# Designing a minibinder against a wheat heavy metal-associated protein

How does a binder grip a surface crowded with positive charge and dotted with hydrophobic side chains? That is the problem posed by this site on wheat heavy metal-associated isoprenylated plant protein 7-like isoform X1. Every structure here is computed, and every change in binding is a prediction rather than a measurement.

Target sequence: MGEQCFLFAAPKEQKESEKEESAEEPRDISLKVDMDCQGCAKKVEKSLLIFEGVENVRANSQPKTVVVKSRTADPTKVCERVQRKTKRRVELISPIHPPPP

Starting binder, 75 residues: PLPPEQMSIAQLAMTHEMMFDFIDRLDRQMARLRRRERGRGSPSALLRRKMRMRRRMMRELDYVLALYLAARRAQ

In silico complex, binder last:
């Protein structure tokens, strides 16, 4: 039995866990965006590439879906920026759990 | 007005946003025209002019985006 489990049970490593996940693998942020045509989808793709932290974007008018790949972007903030940029209703599909500060 | 090649990252992003808004307004105008022209065999002259304008503006948007991404990568 380890006698120092109290020191080991002090998980200050939570900061490390958050940083490693954010820094190493891009996450898929999926949004539902009311886009009526392929030209609208292409326009949305190009507009999202200027957001900080966005590495890749794929938008399709069928289904009305935008997938944003980013290591660092907050899914809620991405959803808000897309809504402001497109002036359309946007629904965050996944992930729906923003990490706590 | 500066040519895009001499713009900063912030200026490129702002220019991109302005071009996006212009194209968005153009798309709304074109959608309205398409609804009014349903049943026609071919697009009206006005709609064709807007389609040409949109193609030009999308090329410029692509160029500004490419410069922005290159500048961001260098940071």
């Amino acid at each position: 039995m380890g006698e120092q489990c109290f020191l080991f049970a002090a998980p200050k490593e939570q900061k490390e866990s958050e940083k490693e996940e954010s820094a190493e693998e891009p996450r898929d942020i999926s949004l539902k965006v009311d886009m009526d045509c392929q030209g609208c989808a292409k326009k949305v793709e190009k507009s999202l590439l200027i957001f900080e932290g966005v590495e890749n974007v794929r938008a399709n008018s069928q289904p009305k879906t935008v997938v944003v790949k980013s290591r660092t972007a907050d899914p809620t903030k991405v959803c808000e920026r897309v809504q402001r940029k497109t002036k359309r209703r946007v629904e965050l599909i996944s992930p729906i759990h923003p990490p706590p500060p | 007005p500066l040519p895009p090649e001499q713009m900063s990252i912030a200026q490129l992003a702002m220019t991109h946003e302005m071009m996006f808004d212009f194209i968005d307004r153009l798309d709304r105008q074109m959608a309205r025209l398409r609804r009014r022209e349903r049943g026609r065999g071919s697009p009206s002259a006005l709609l064709r002019r807007k389609m040409r304008m949109r193609r030009r503006m999308m090329r410029e948007l692509d160029y500004v985006l490419a410069l922005y991404l290159a500048a961001r990568r260098a940071q």

One target helix presents K43, K46, S47, L49 and I50. Another supplies R81 and K85, with K87 in the loop beyond. Binder helix 1 lays F20 against target K43, S47 and K85, while helix 2 runs past target K46, L49 and I50.

All mutations are in the binder. Each variant is compared with the parent sequence, the best design so far.

## E17→L/L65→Q

Predicted binding drops with E17→L/L65→Q. No reliable pose emerges, so only the old contacts can guide us. Binder E17 grazes target K85, and L65 rests on target K46 and L49, a hydrophobic patch that may suit polar glutamine poorly.

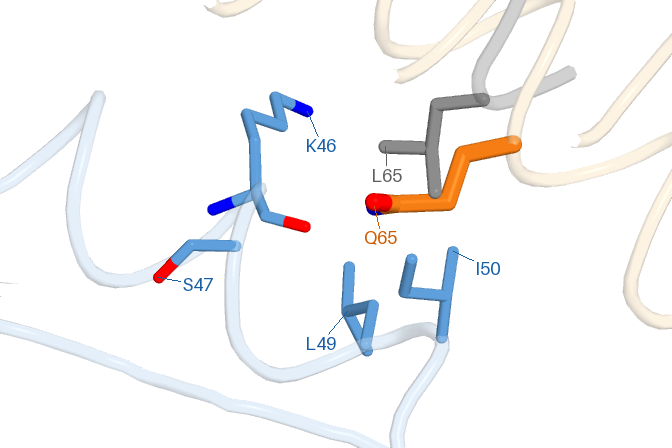
L65→Q near target K46, L49 and I50, with the old side chain gray, the new one orange and target residues blue. The close-ups each come from a single predicted structure, whose polar contacts are dashed; some don't hold up in repeat predictions, and the text doesn't count them.

## D62→Y/Y68→I/R72→I

I'd call D62→Y/Y68→I/R72→I a heavy loser for predicted binding. The variant has no dependable pose. In the parent, D62 forms a salt bridge with target K46, while Y68 and R72 hydrogen-bond to the target backbone around I50. Tyrosine lacks the charge and isoleucine the polar groups to do likewise.

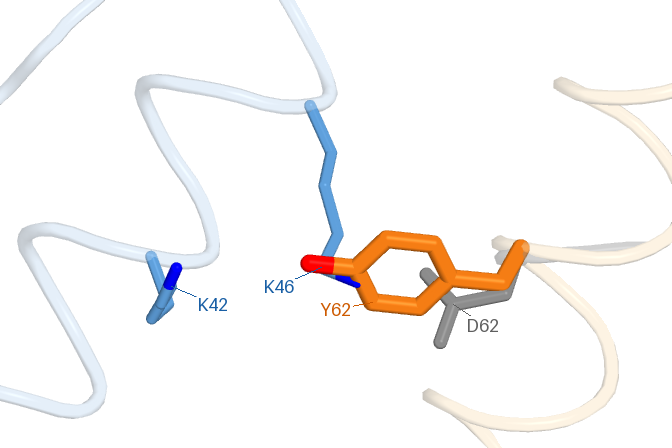
D62→Y beside target K42 and K46, overlaid on the parent's pose.

## T15→E/D27→E/R28→E

If tested, T15→E/D27→E/R28→E is expected to come out about level with the parent. Position 15 stays clear of the target, E27 keeps the salt bridge to target K43, and E28 adds one to target K87. However, the pose shifts, and binder H16, M58 and L61 lose target K46, perhaps cancelling the gain. The parent stays.

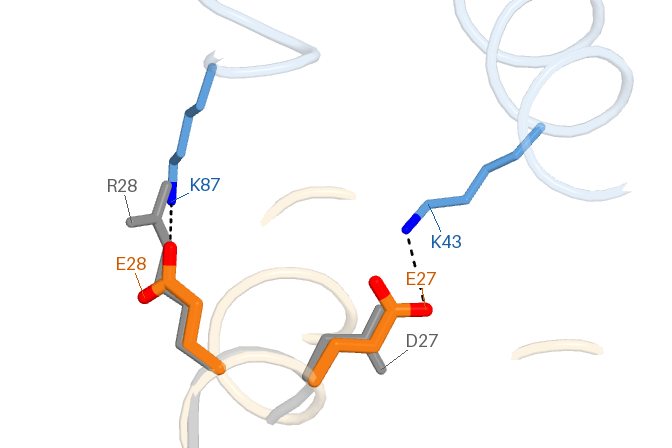
D27→E/R28→E with target K43 and K87, the old binder overlaid on the new pose.

## E17→L/L61→M

Relative to the parent, E17→L/L61→M lowers predicted affinity, leaving no trustworthy pose. Binder L61 originally lies against target K46. Both variants carrying L17 fall behind, which casts suspicion on removing an acid near target K85, though neither isolates that change.

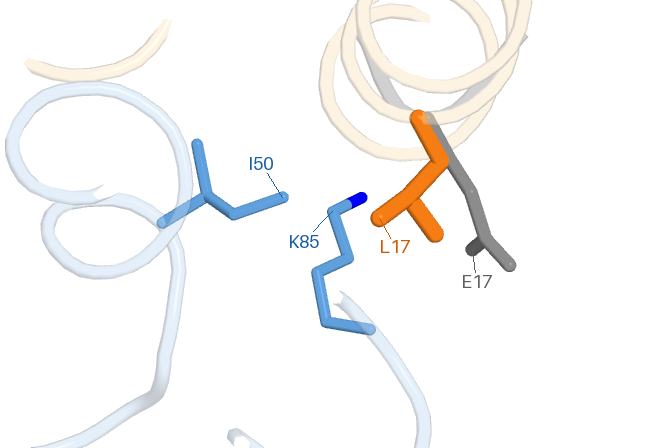
E17→L near target I50 and K85, overlaid on the parent's pose.

## L61→E/D62→N

Predicted binding rises sharply with L61→E/D62→N. Both old residues press against target K46, with D62 supplying the salt bridge. Now E61 makes that bridge and N62 adds a hydrogen bond, plausibly a better arrangement around the lysine's charged tip. The pose shifts, bringing binder F20 onto target K46. Both mutations are carried forward as the new parent.

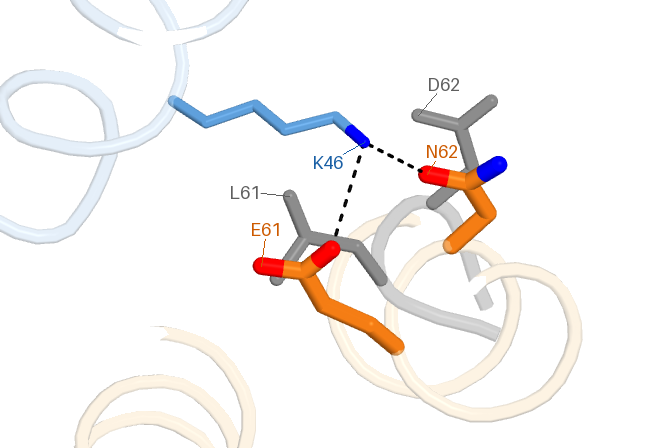
L61→E/D62→N around target K46.

## E17→R/D24→E/E61→K

I'd call E17→R/D24→E/E61→K a big loser in the predictions, with no credible pose. In the parent, E17 pairs with target R81 and K85, D24 with target K43 and K87, and E61 with target K46. Reversing the charges at 17 and 61 probably turns attraction into repulsion, obscuring any effect of the longer acid at 24.

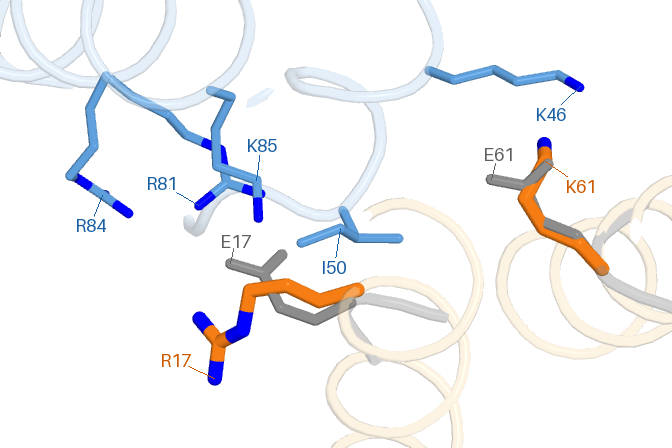
E17→R/E61→K near target K46, R81 and K85, overlaid on the parent's pose.

## E17→Y/D24→S/Y68→R

E17→Y/D24→S/Y68→R is expected to finish far behind the parent. Its pose is uncertain. Neutral residues cannot keep the salt bridges of binder E17 and D24, and arginine replaces a ring resting on target I50 with a positive charge. Any of these could be costly.

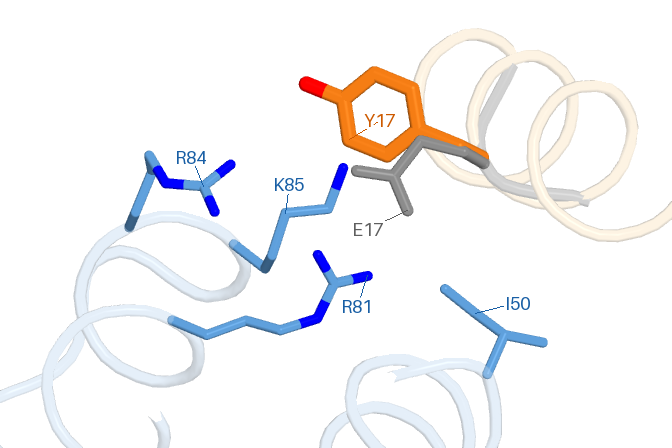
E17→Y near target I50, R81 and K85, overlaid on the parent's pose.

## F20→Y/N62→D

Against the parent, F20→Y/N62→D greatly lowers predicted affinity. Y20 keeps the ring's contacts with target K43, S47 and K85 but loses K46, while D62 upgrades a hydrogen bond with target K46 to a salt bridge. These contacts hardly explain so large a loss. Possibly the neighboring acids E61 and D62 repel each other.

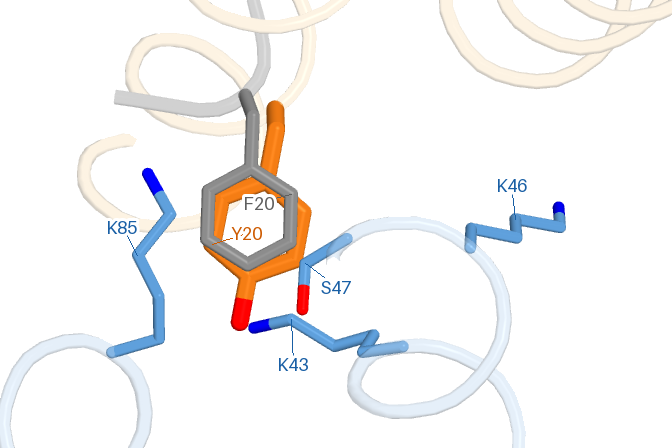
F20→Y among target K43, K46, S47 and K85.

## A13→P/R28→G/L69→E

Computed binding falls steeply with A13→P/R28→G/L69→E, and no pose is convincing. The old residues offer little: A13 brushes target I50, R28 faces the like charge of target K87, and L69 makes no lasting contact. Proline and glycine both destabilize helices, so the damage may be to helix 1 itself.

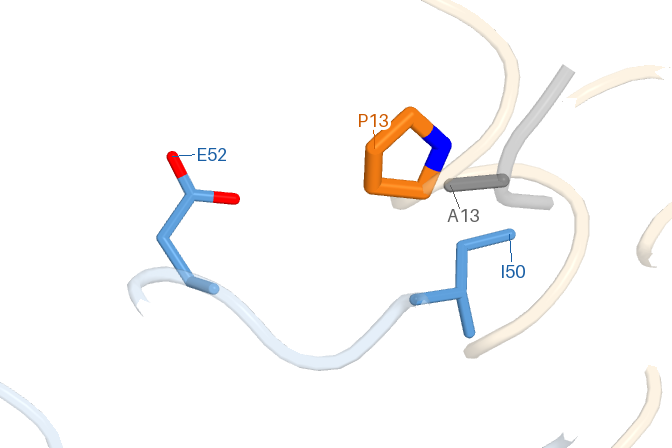
A13→P near target I50 and E52.

## F20→Y/E61→F/N62→D

I'd call F20→Y/E61→F/N62→D a winner for predicted binding. F61 gives up the salt bridge to target K46 and spreads across target K43, K46 and S47, while D62 takes over the bridge. Y20 now reaches target V44 and hydrogen-bonds to the backbone of K85, and binder R54 bonds to the backbone of target G39.

This variant differs from F20→Y/N62→D only at position 61, so phenylalanine makes the difference in this background. Its ring probably suits the lysines' hydrocarbon stems, and it also removes the acid beside D62. All three mutations enter the parent sequence.

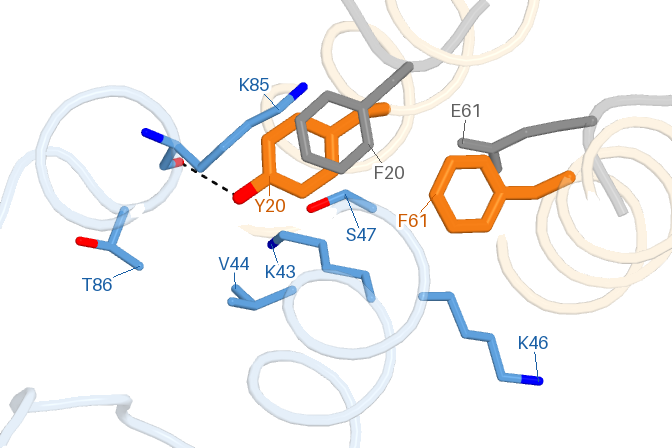
F20→Y/E61→F against target K43, V44, K46, S47 and K85.

## Y20→N/D24→W/F61→S

Y20→N/D24→W/F61→S should trail the parent in predicted binding. In a shifted pose, N20 keeps only target S47 and S61 loses contact. W24 covers target K43, V44, K85 and T86, much of Y20's old territory, but forfeits aspartate's salt bridges. The new ring apparently cannot repay these losses.

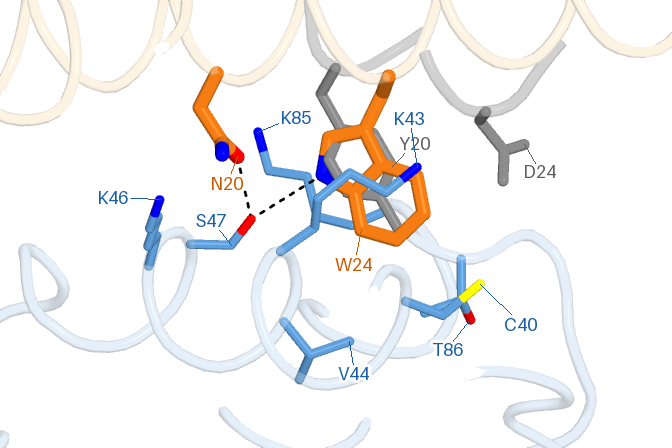
Y20→N/D24→W near target K43, V44, S47, K85 and T86.

## D24→N/R54→K/F61→M

Measured against the parent's prediction, D24→N/R54→K/F61→M cuts computed affinity severely. N24 trades salt bridges with target K43 and K87 for hydrogen bonds to K43 and the K85 backbone. K54 loses target G39, and M61 holds none of the ring's contacts. Keeping charge at 54 and hydrophobicity at 61 seems insufficient without the matching shapes.

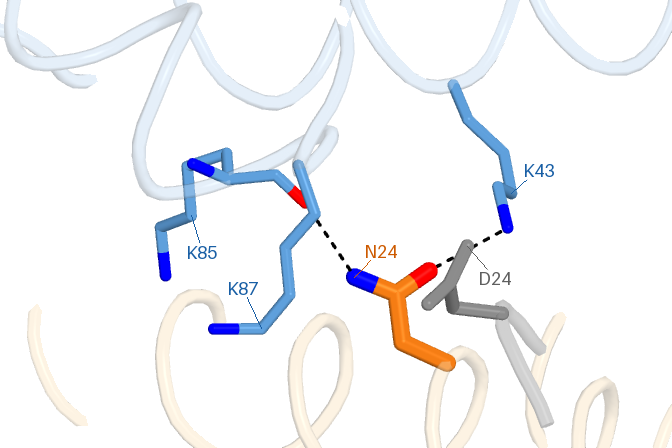
D24→N near target K43, K85 and K87.

## Y20→Q/I23→L

Modelled binding drops steeply with Y20→Q/I23→L, and the pose becomes unreliable. Binder I23 only skims target K43, whereas Y20 spans target K43, V44, S47 and K85. Losing that broad ring is the likelier cause, although leucine may contribute.

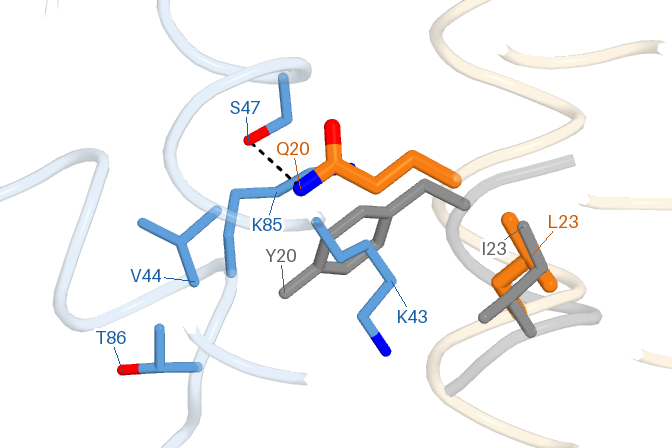
Y20→Q/I23→L near target K43, V44, S47 and K85.

## E17→I/Y20→D

I'd call E17→I/Y20→D a major loser for predicted binding. I17 still touches target I50 but cannot pair with target R81 and K85. D20 replaces ring packing with salt bridges to target K43 and K85, while binder D27 loses its bridge to K43. New ion pairs appear to be poor compensation here.

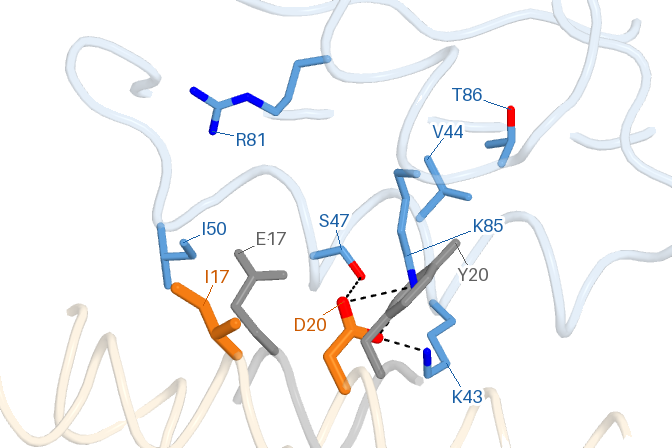
E17→I/Y20→D with target K43, I50, R81 and K85.

## E17→N/F61→H/L65→S

E17→N/F61→H/L65→S is predicted to land far behind the parent, without a secure pose. It removes the acid facing target R81 and K85, puts a more polar ring at 61, and shrinks the side chain covering target K46 and L49. Both charge pairing and packing probably suffer.

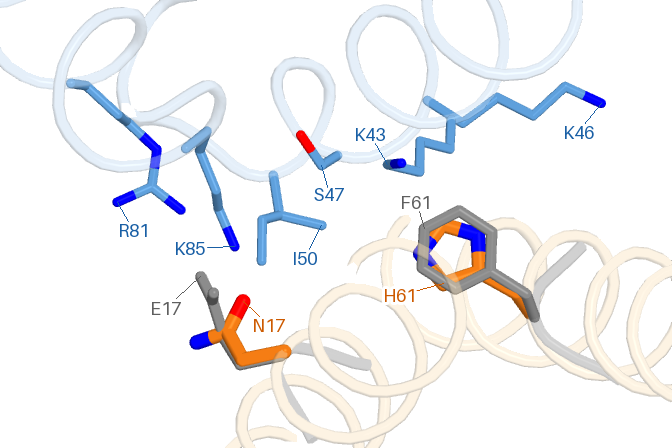
E17→N/F61→H near target K43, K46, R81 and K85, overlaid on the parent's pose.

## R28→K/M58→Q/F61→Y

With the parent as baseline, R28→K/M58→Q/F61→Y lowers predicted affinity greatly. K28 moves clear of target K87, and Y61 keeps the ring's packing while adding hydrogen bonds to the target backbone at K43 and S47. But Q58 loses methionine's hold on target K43, and binder Y20 and D24 lose bonds to target K85 and K87 respectively. Those losses may outweigh the additions.

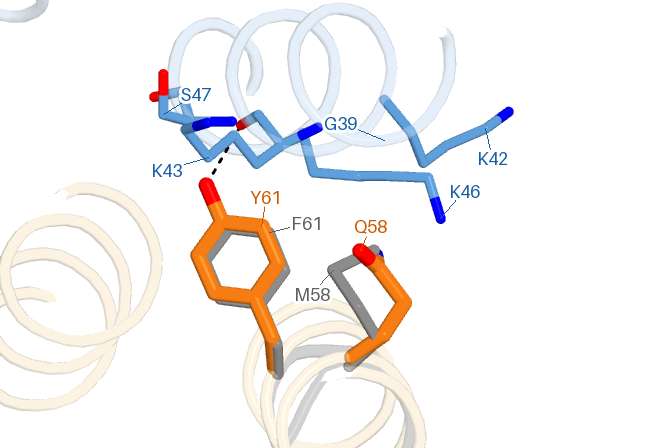
M58→Q/F61→Y near target G39, K43, K46 and S47, the old binder overlaid on the new pose.

## A13→G/H16→S/Y20→F

Predicted binding declines sharply with A13→G/H16→S/Y20→F. Position 13 still grazes target I50, and position 16 still rests on it. F20 loses target V44 and the hydrogen bond to the K85 backbone, and binder R54 leaves target G39. The missing hydroxyl may matter, but glycine and serine could also loosen helix 1.

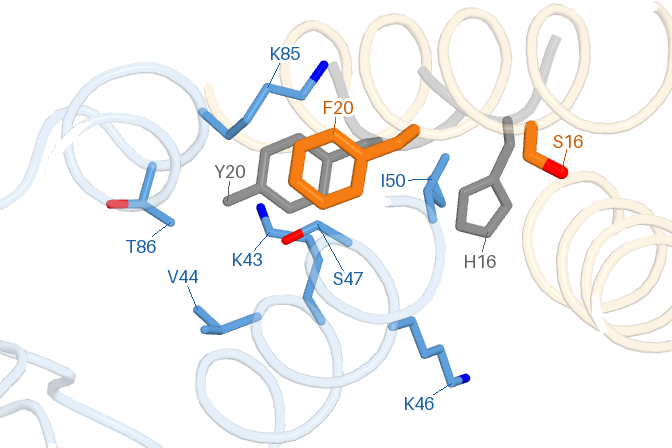
H16→S/Y20→F near target V44, S47, I50 and K85.

## The resulting design

The best design is the F20→Y/E61→F/N62→D variant, which has a confidently modelled interface and is predicted to bind far better than the start. Position 62 has returned to aspartate, so the net change is just F20→Y/L61→F.

Final sequence: PLPPEQMSIAQLAMTHEMMYDFIDRLDRQMARLRRRERGRGSPSALLRRKMRMRRRMMREFDYVLALYLAARRAQ

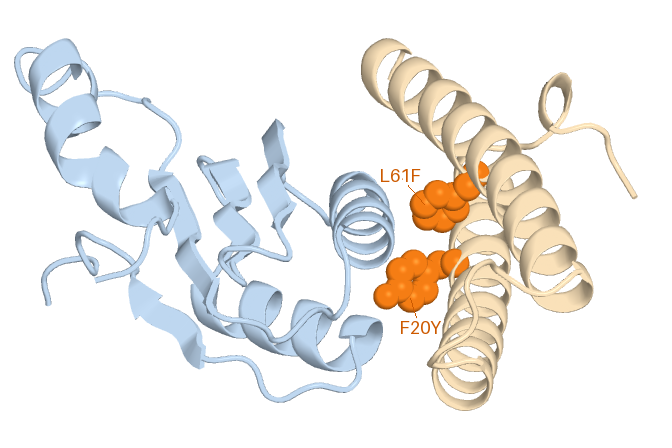
The final complex, with the target pale blue, the binder pale orange and side chains that differ from the start as orange spheres.

## What this target wants

The predictions favor treating the target's lysines as both hydrocarbon surfaces and charges. Aromatic rings carry the center: binder Y20 between target K43 and K85, and F61 across target K43, K46 and S47. Acids surround them, with binder E17 facing target R81 and K85, D24 and D27 facing K43, and D62 facing K46.

Along helix 2, the favored design keeps hydrophobic M58 and L65 for packing, and R54, Y68 and R72 for hydrogen bonds to the target backbone. Since mutations came in groups, only F61 has support from an isolating comparison.

The predictions argue against replacing the central rings with small or polar residues, removing or reversing the charges at 17 and 24, placing acids at both 61 and 62, and putting proline or glycine in helix 1.